Side-chain swaps in an antibody Fv modelled against a Bartonella DUF4926 protein

The target was a DUF4926 domain-containing protein, or possibly one domain of it, from an unclassified Bartonella. The site lay mainly on its strands and adjoining loops, where hydrophobic and acidic side chains mingled.

Target sequence: MKYKLFDIVVVLEDLETENLQKGERGTIIEIFSNPCIAYEVEFIDDRGVTFKQIPLLPTQISPWSSD

Starting Fv: VH: EVQLVESGGGLVQPGGSLRLSCAASGYSITNSWTNWVRQAPGKGLEWVGRIYPKLAITQYSGKFKGRFTISADTSKNTAYLQMNSLRAEDTAVYYCARTNYRYGRLNEVWGQGTLVTVSS VL: DIQMTQSPSSLSASVGDRVTITCRSSQSISDGNGNNYLEWYQQKPGKAPKLLIYKASYLYSGVPSRFSGSGSGTDFTLTISSLQPEDFATYYCFQNFRGSRTFGQGTKVEIK

Structure prediction before any mutation:
Amino acid sequence: MKYKLFDIVVVLEDLETENLQKGERGTIIEIFSNPCIAYEVEFIDDRGVTFKQIPLLPTQISPWSSD
Amino acid sequence: EVQLVESGGGLVQPGGSLRLSCAASGYSITNSWTNWVRQAPGKGLEWVGRIYPKLAITQYSGKFKGRFTISADTSKNTAYLQMNSLRAEDTAVYYCARTNYRYGRLNEVWGQGTLVTVSS
Amino acid sequence: DIQMTQSPSSLSASVGDRVTITCRSSQSISDGNGNNYLEWYQQKPGKAPKLLIYKASYLYSGVPSRFSGSGSGTDFTLTISSLQPEDFATYYCFQNFRGSRTFGQGTKVEIK
Repeated sequence: MKYKLFDIVVVLEDLETENLQKGERGTIIEIFSNPCIAYEVEFIDDRGVTFKQIPLLPTQISPWSSD
Repeated sequence: EVQLVESGGGLVQPGGSLRLSCAASGYSITNSWTNWVRQAPGKGLEWVGRIYPKLAITQYSGKFKGRFTISADTSKNTAYLQMNSLRAEDTAVYYCARTNYRYGRLNEVWGQGTLVTVSS
Repeated sequence: DIQMTQSPSSLSASVGDRVTITCRSSQSISDGNGNNYLEWYQQKPGKAPKLLIYKASYLYSGVPSRFSGSGSGTDFTLTISSLQPEDFATYYCFQNFRGSRTFGQGTKVEIK
């Protein structure tokens, strides 16, 4: 399992059908393993309100690092 | 307008099977979570499971493991709940509901429900 | 499984009363960053449930401002600041933390 619950990830490439841009940061809030590994990712605005919450494949995200 | 309509409920004997349908209109189910929730007469709400058709991801409450299967046919814009090995305690109104966060807004829509009665 | 326990199971109140319903989870449903994965629903007889509050404290679109939610971790409260006749219903809390999904048993609110 590459990512854990509540890991912060970034969108790797623009995802036009999902209206997400490369570099958007989100939080993993669920992990799916069937039929394959996928992650429910929550994207919030600056007020803490969820504006998008969708499943993404591991190939669509990367780890976010604050260092 | 967005609508969900459940169908396929009815009277079935214990041990029997039944397939419920959740027909959606006004949006595509492909990129949305569709939930199934049930409510026994005079009782509270109970989450059954959900499907995200684009990735074929399903989740189930552990209570129904192995007896209920959720599927979708995106060409008919319809989700399904296949119920097998039915028991009297499965008697309930079954709802489908869509929850979706898109364009900065939470959107939640419920169907009207369909009654399943499991009785000899 | 995360069990959700509501209190009280039922209540009677007059129009204009402040009504408080509590919900307790068997384990924390907070991520520790201010997110609490709890929703409140209203259901009237013969109708599908309607979402009132999500993430413990955010008012769903179109819900009257007399409804509010508070709490964190394991203890949550739904408040109706001035009960109206249309608020006669059963109220459910619901958690969706870490892939678990459970409703509380419900609280029936009756208008005197």

All structures and effects on binding described here were computed, not measured. Numbering ran sequentially along each chain, and each mutant was compared with the template, the best design up to that point.

Heavy-chain Trp33Leu replaced a CDR-H1 ring that rested on target Phe32 and Pro55. The swap was expected to weaken binding. No reliable pose emerged, perhaps because leucine was too small to span this hydrophobic patch.

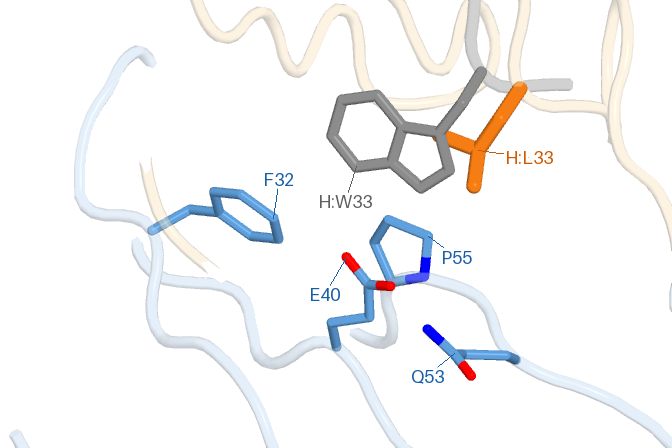
Heavy-chain Trp33Leu near target Phe32 and Pro55, with the old side chain gray, the new one orange and target residues blue. Each close-up shows one of several predicted models, with close polar atoms joined by dashes; the text follows the consensus of the predictions, so the two can differ.

Heavy-chain Tyr52Gly, Ala56Gly and Arg105Lys came together. Tyr52 had lain against target Pro55 and Ala56 against Pro35, while Arg105 had no stable partner. The combination seemed to diminish predicted affinity sharply. The complex could not be placed with confidence; the glycines may have removed packing and loosened CDR-H2.

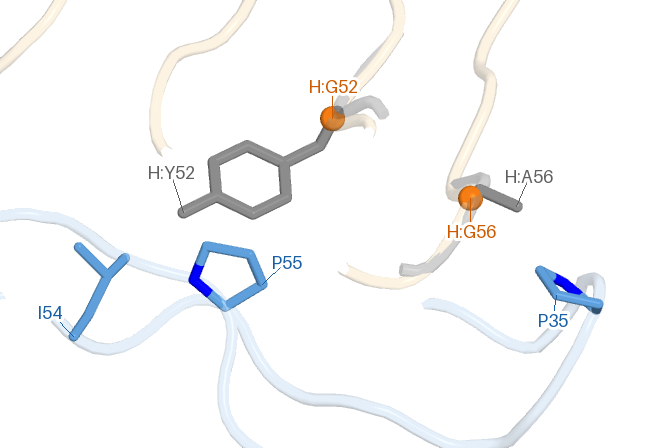
Heavy-chain Tyr52Gly and Ala56Gly near target Pro35, Ile54 and Pro55.

Heavy-chain Arg102Tyr altered a CDR-H3 residue that grazed target Phe51 and Lys52. This mutant was predicted to be better able to bind and became the template. Tyrosine only brushed target Asn19 and Phe51, so the benefit may have come from removing a positive charge near Lys52.

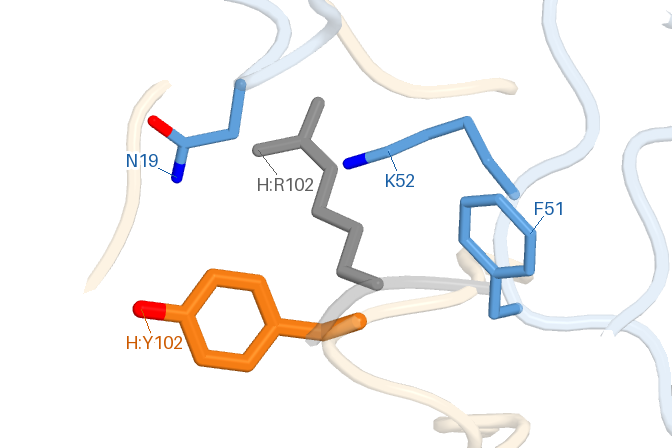
Heavy-chain Arg102Tyr near target Asn19, Phe51 and Lys52.

Light-chain Gly32Ser added a side chain at a CDR-L1 position with no lasting target contact. Versus the template, it bound worse in the model and was dropped. Serine found no partner either, leaving the loss unexplained.

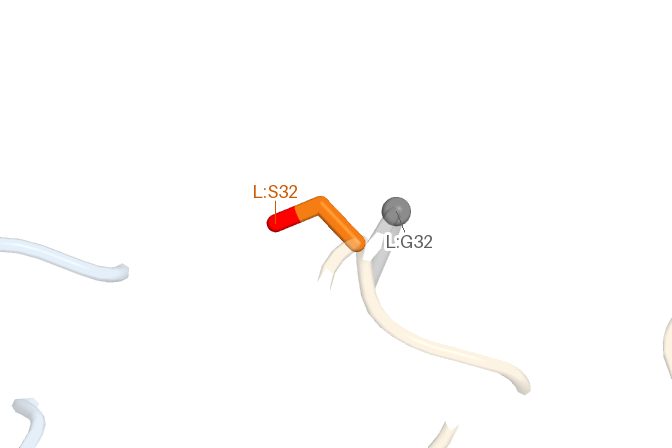
Light-chain Gly32Ser, with no target residue close enough to draw.

Heavy-chain Leu55Glu changed a CDR-H2 residue nestled against target Pro55 and Leu57. The predicted outcome for engagement was a large loss. No dependable pose remained, probably because a carboxylate was costly to bury against nonpolar side chains.

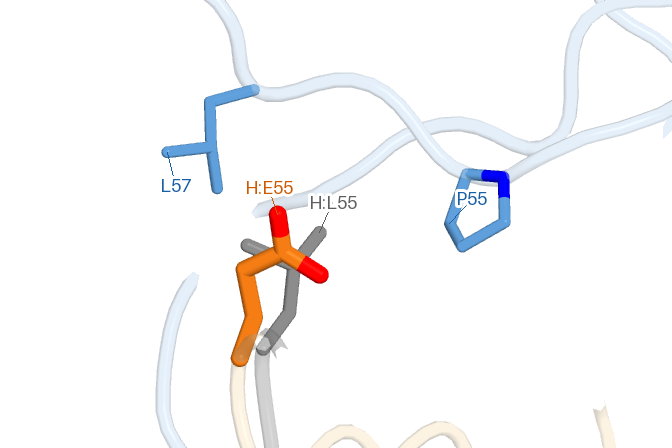
Heavy-chain Leu55Glu near target Pro55 and Leu57.

Heavy-chain Tyr101Trp enlarged a CDR-H3 ring lying along target Thr50, Lys52 and Gln53. It was expected to leave binding about as it was, and was not kept. Tryptophan covered the same residues, suggesting that either ring served, while light-chain Tyr58 lost its packing on target Val49.

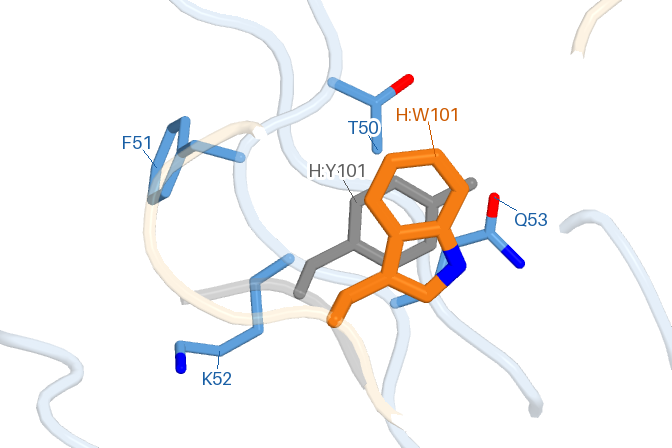
Heavy-chain Tyr101Trp near target Thr50, Phe51, Lys52 and Gln53.

Heavy-chain Tyr101Trp was then paired with light-chain Arg98Ile, in CDR-L3, where arginine had leaned on target Leu5 and Phe6. The pair seemed to enhance computed affinity and was carried forward. Trp101 retained the tyrosine's contacts and Ile98 packed against Leu5, although heavy-chain Trp33 lost a hydrogen bond to target Glu40. Since Tyr101Trp alone had been neutral, the gain probably depended on isoleucine, a natural partner for leucine.

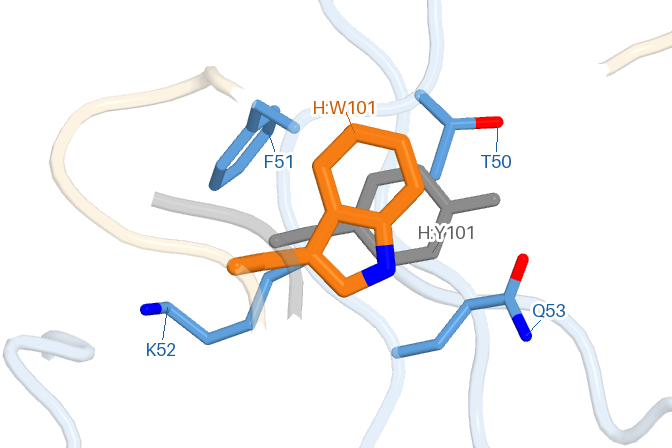
Heavy-chain Tyr101Trp, from the paired mutant, near target Thr50, Lys52 and Gln53.

Heavy-chain Leu55Val and light-chain Ile98Leu reshaped the side chains touching target Pro55 and Leu57, and target Leu5, respectively. This mutant was predicted to be much less able to bind. Those contacts survived, but heavy-chain Ala56 left target Pro35, and heavy-chain Ile57 shifted from target Pro55 to Ala38. Valine, branched near the backbone, may have displaced CDR-H2, though neither swap was isolated.

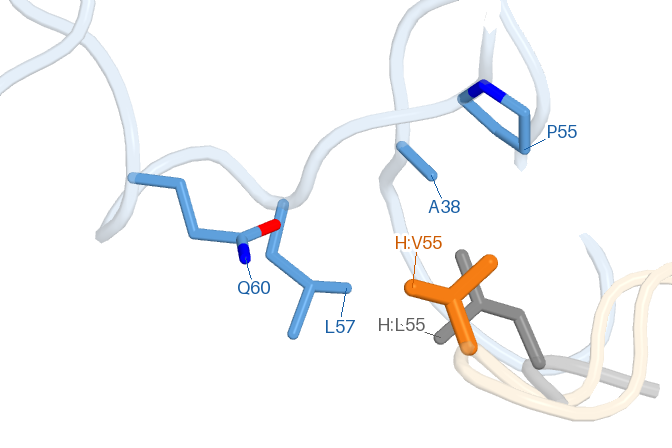
Heavy-chain Leu55Val near target Ala38, Pro55 and Leu57.

Light-chain Gly32Ser was revisited, with the glycine still making no steady contact. Versus the current template, it bound better in the model and was retained. Serine now lightly touched target Phe6, which hardly explained the reversal, although the intervening swaps may have changed how the loop sat.

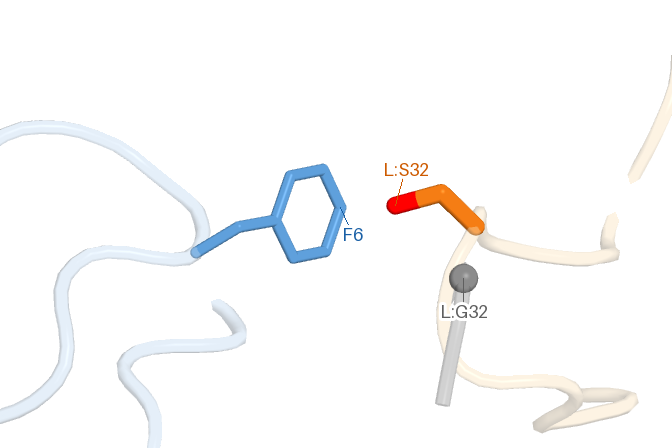
Light-chain Gly32Ser near target Phe6.

Heavy-chain Leu55Ile and Gln59Leu were combined with light-chain Tyr58Ser. Leu55 had covered target Pro55 and Leu57, Gln59 had hydrogen-bonded to Glu30 and rested on Phe32, and Tyr58, in CDR-L2, had skimmed Val49. The computed outcome for engagement was a loss. Ile55 and Leu59 kept the packing, but the hydrogen bond vanished, a plausible cost, and Ser58 touched nothing consistently. Heavy-chain Ala56 and light-chain Ile98 also lost contact with target Pro35 and Glu30, respectively.

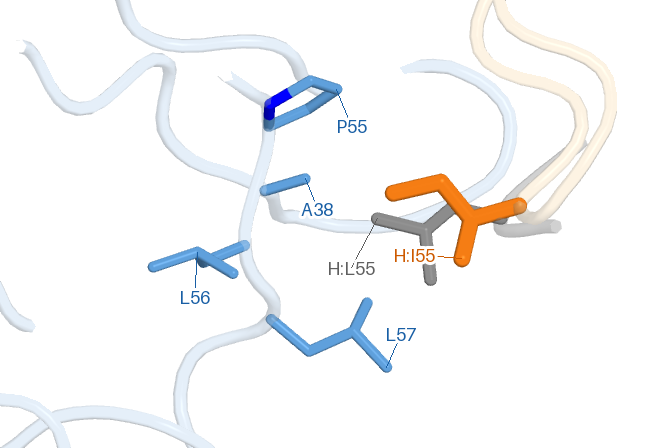
Heavy-chain Leu55Ile near target Ala38, Pro55 and Leu57.

Heavy-chain Trp33Met and Tyr52Arg, with light-chain Phe97Lys, replaced the rings over target Phe32 and Pro55 and another that grazed Glu30. Together they were expected to weaken binding greatly. No credible pose was found, suggesting that flexible or charged side chains stood in poorly for the rings.

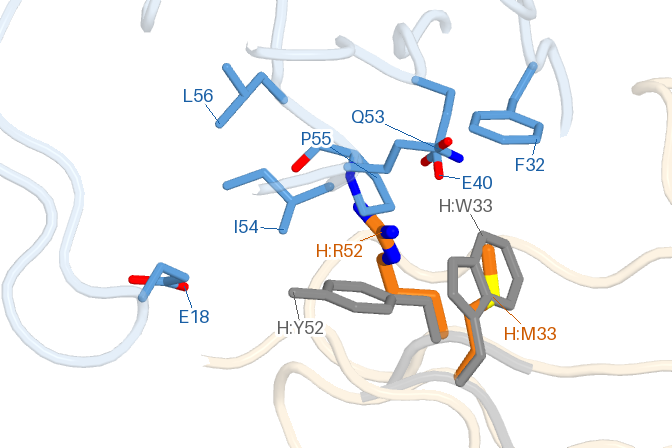
Heavy-chain Trp33Met and Tyr52Arg, overlaid on the template's pose, near target Phe32 and Pro55.

Heavy-chain Ser32Asp and Leu55Phe came with light-chain Tyr37His. Ser32 had no steady partner, Leu55 sat on target Pro55 and Leu57, and Tyr37 on Ile29. The set seemed to enhance predicted affinity and became the template. Asp32 remained free, Phe55 kept the leucine's partners, and His37 brushed target Ile29, Glu42 and Gln53. Light-chain Asp31 and Ser32 settled onto target Ile29 and Phe6, and light-chain Asn33 gained a hydrogen bond to target Thr27. Broader coverage by phenylalanine or a closer CDR-L1 could each have contributed.

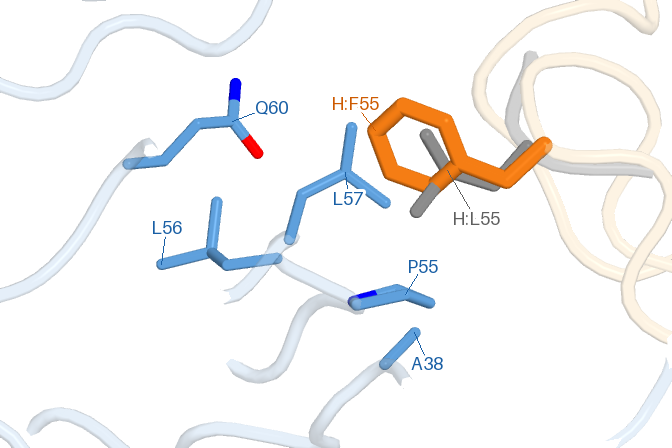
Heavy-chain Leu55Phe near target Ala38, Pro55 and Leu57.

Heavy-chain Phe55Ile was joined by light-chain His37Asn and Ile98Asn. Phe55 and His37 had the contacts just described, and Ile98 packed on target Leu5 and Glu30. The mutant was predicted to be far less able to bind. Ile55 kept its partners, but Asn37 disengaged and Asn98 held only Leu5. Despite new contacts elsewhere, heavy-chain Ile57 left target Pro55 and light-chain Lys55 lost its hydrogen bond to target Thr50, so the cost was probably spread out.

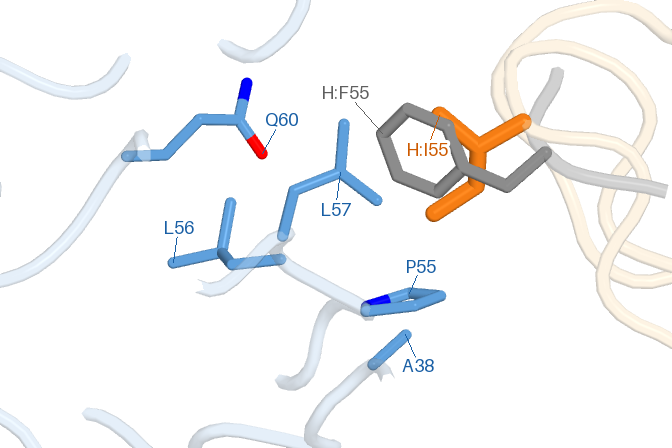
Heavy-chain Phe55Ile near target Ala38, Pro55 and Leu57.

Heavy-chain Tyr52Leu and Gln59Trp replaced the ring on target Pro55 and the amide bonded to target Glu30. Versus the template, the pair bound far worse in the model. The pose became uncertain; lost ring packing, a lost hydrogen bond or crowding by tryptophan could have been responsible.

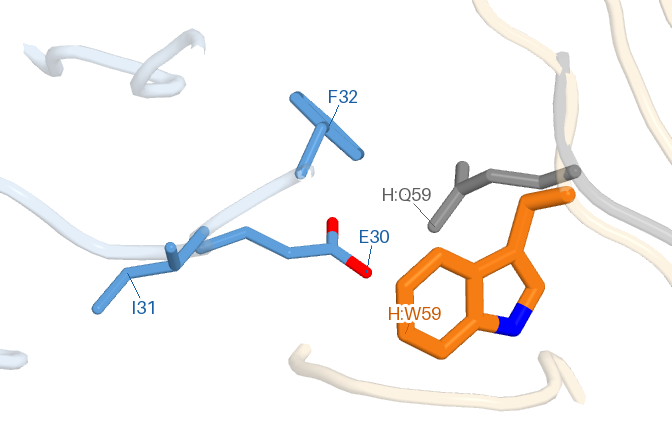
Heavy-chain Gln59Trp near target Glu30, Ile31 and Phe32.

Heavy-chain Tyr52Met and light-chain Tyr58Thr removed the rings on target Pro55 and Val49, respectively. The predicted outcome for engagement was a loss. Methionine still reached Pro55, though perhaps less snugly than a flat ring, while threonine no longer reached Val49.

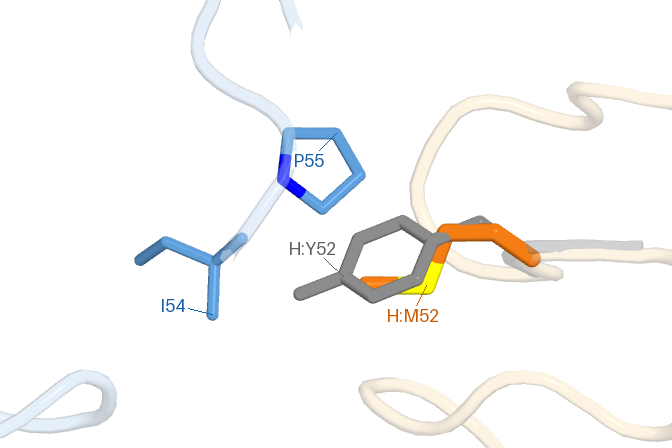
Heavy-chain Tyr52Met near target Ile54 and Pro55.

Heavy-chain Arg50Glu, Ile57Pro and Trp101Arg changed a salt bridge to target Glu30, packing on Phe32 and Pro55, and the ring along Thr50 to Gln53. They were expected to weaken binding severely. Glu50 made no stable contact, and Pro57 kept only Phe32. Arg101 formed a salt bridge with target Glu18, a backbone hydrogen bond with Gln53 and packing on Ile54, while heavy-chain Arg105 paired with target Glu30 and Glu40. These gains apparently could not offset the lost packing and the charge reversal near Glu30.

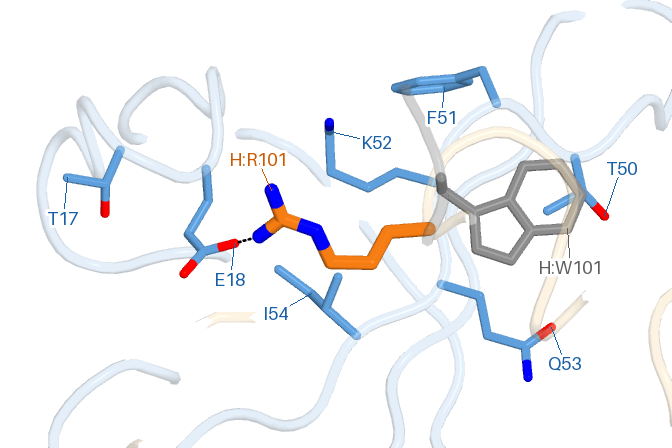
Heavy-chain Trp101Arg near target Glu18, Gln53 and Ile54.

Heavy-chain Ala56Gly removed a methyl group that now only skimmed target Asn34 and Pro35. It seemed to leave predicted affinity intact and was not adopted. Glycine stayed just as close, suggesting that the methyl contributed little.

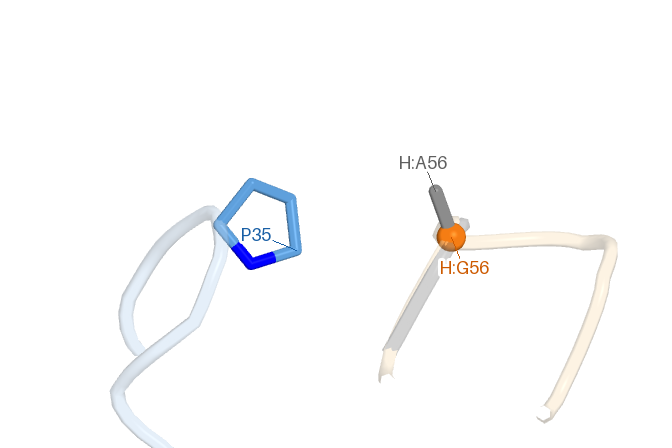
Heavy-chain Ala56Gly near target Pro35.

Heavy-chain Tyr52Ser shortened the side chain resting on target Pro55. This mutant was predicted to be less able to bind. Serine scarcely reached the proline, and this lone swap supported a role for the aromatic ring.

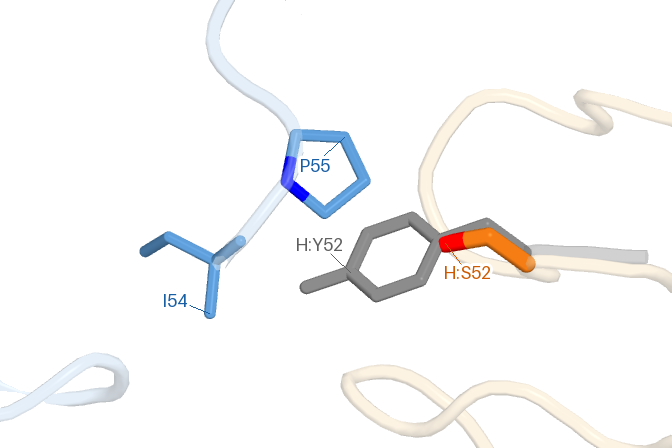
Heavy-chain Tyr52Ser near target Ile54 and Pro55.

The best design carried heavy-chain Ser32Asp, Leu55Phe, Tyr101Trp and Arg102Tyr with light-chain Gly32Ser, Tyr37His and Arg98Ile. It was predicted to bind far better than the starting Fv, with a confidently modelled interface.

Final Fv: VH: EVQLVESGGGLVQPGGSLRLSCAASGYSITNDWTNWVRQAPGKGLEWVGRIYPKFAITQYSGKFKGRFTISADTSKNTAYLQMNSLRAEDTAVYYCARTNWYYGRLNEVWGQGTLVTVSS VL: DIQMTQSPSSLSASVGDRVTITCRSSQSISDSNGNNHLEWYQQKPGKAPKLLIYKASYLYSGVPSRFSGSGSGTDFTLTISSLQPEDFATYYCFQNFIGSRTFGQGTKVEIK

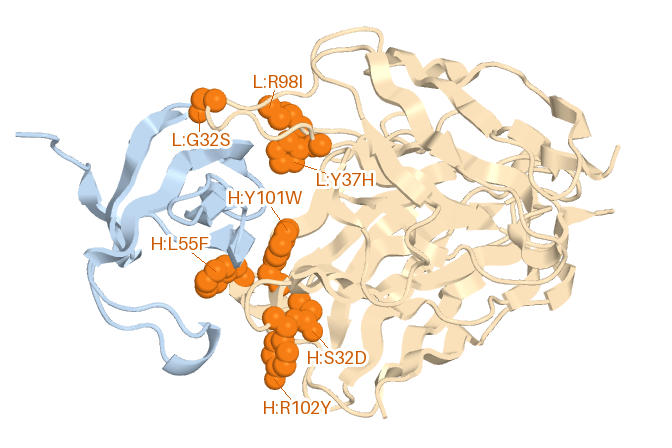
The final complex, with the target pale blue, the binder pale orange and side chains differing from the start as orange spheres.

Overall, the predictions favored hydrophobic cover for target Phe32, Pro55 and Leu57, supplied by heavy-chain Trp33, Tyr52, Ile57 and phenylalanine or leucine at 55. Heavy-chain 101 accepted tyrosine or tryptophan along target Thr50 to Gln53, and heavy-chain 102 preferred tyrosine to arginine. Isoleucine at light-chain 98 appeared to suit target Leu5, whereas the value of light-chain Ser32 depended on context.

The favored designs also met the target's acids with positive charges and hydrogen-bond donors, although none was tested singly: heavy-chain Arg50 and Gln59 and light-chain Arg101 at Glu30, heavy-chain Lys54 at Glu18, and light-chain Asn33, Asn35 and Lys55 at Glu42. The predictions argued most clearly against losing the rings at heavy-chain 33 and 52 or placing an acid at heavy-chain 55. Evidence from combined swaps alone also weighed against valine or isoleucine at heavy-chain 55, small polar residues at light-chain 58, and a negative charge facing target Glu30.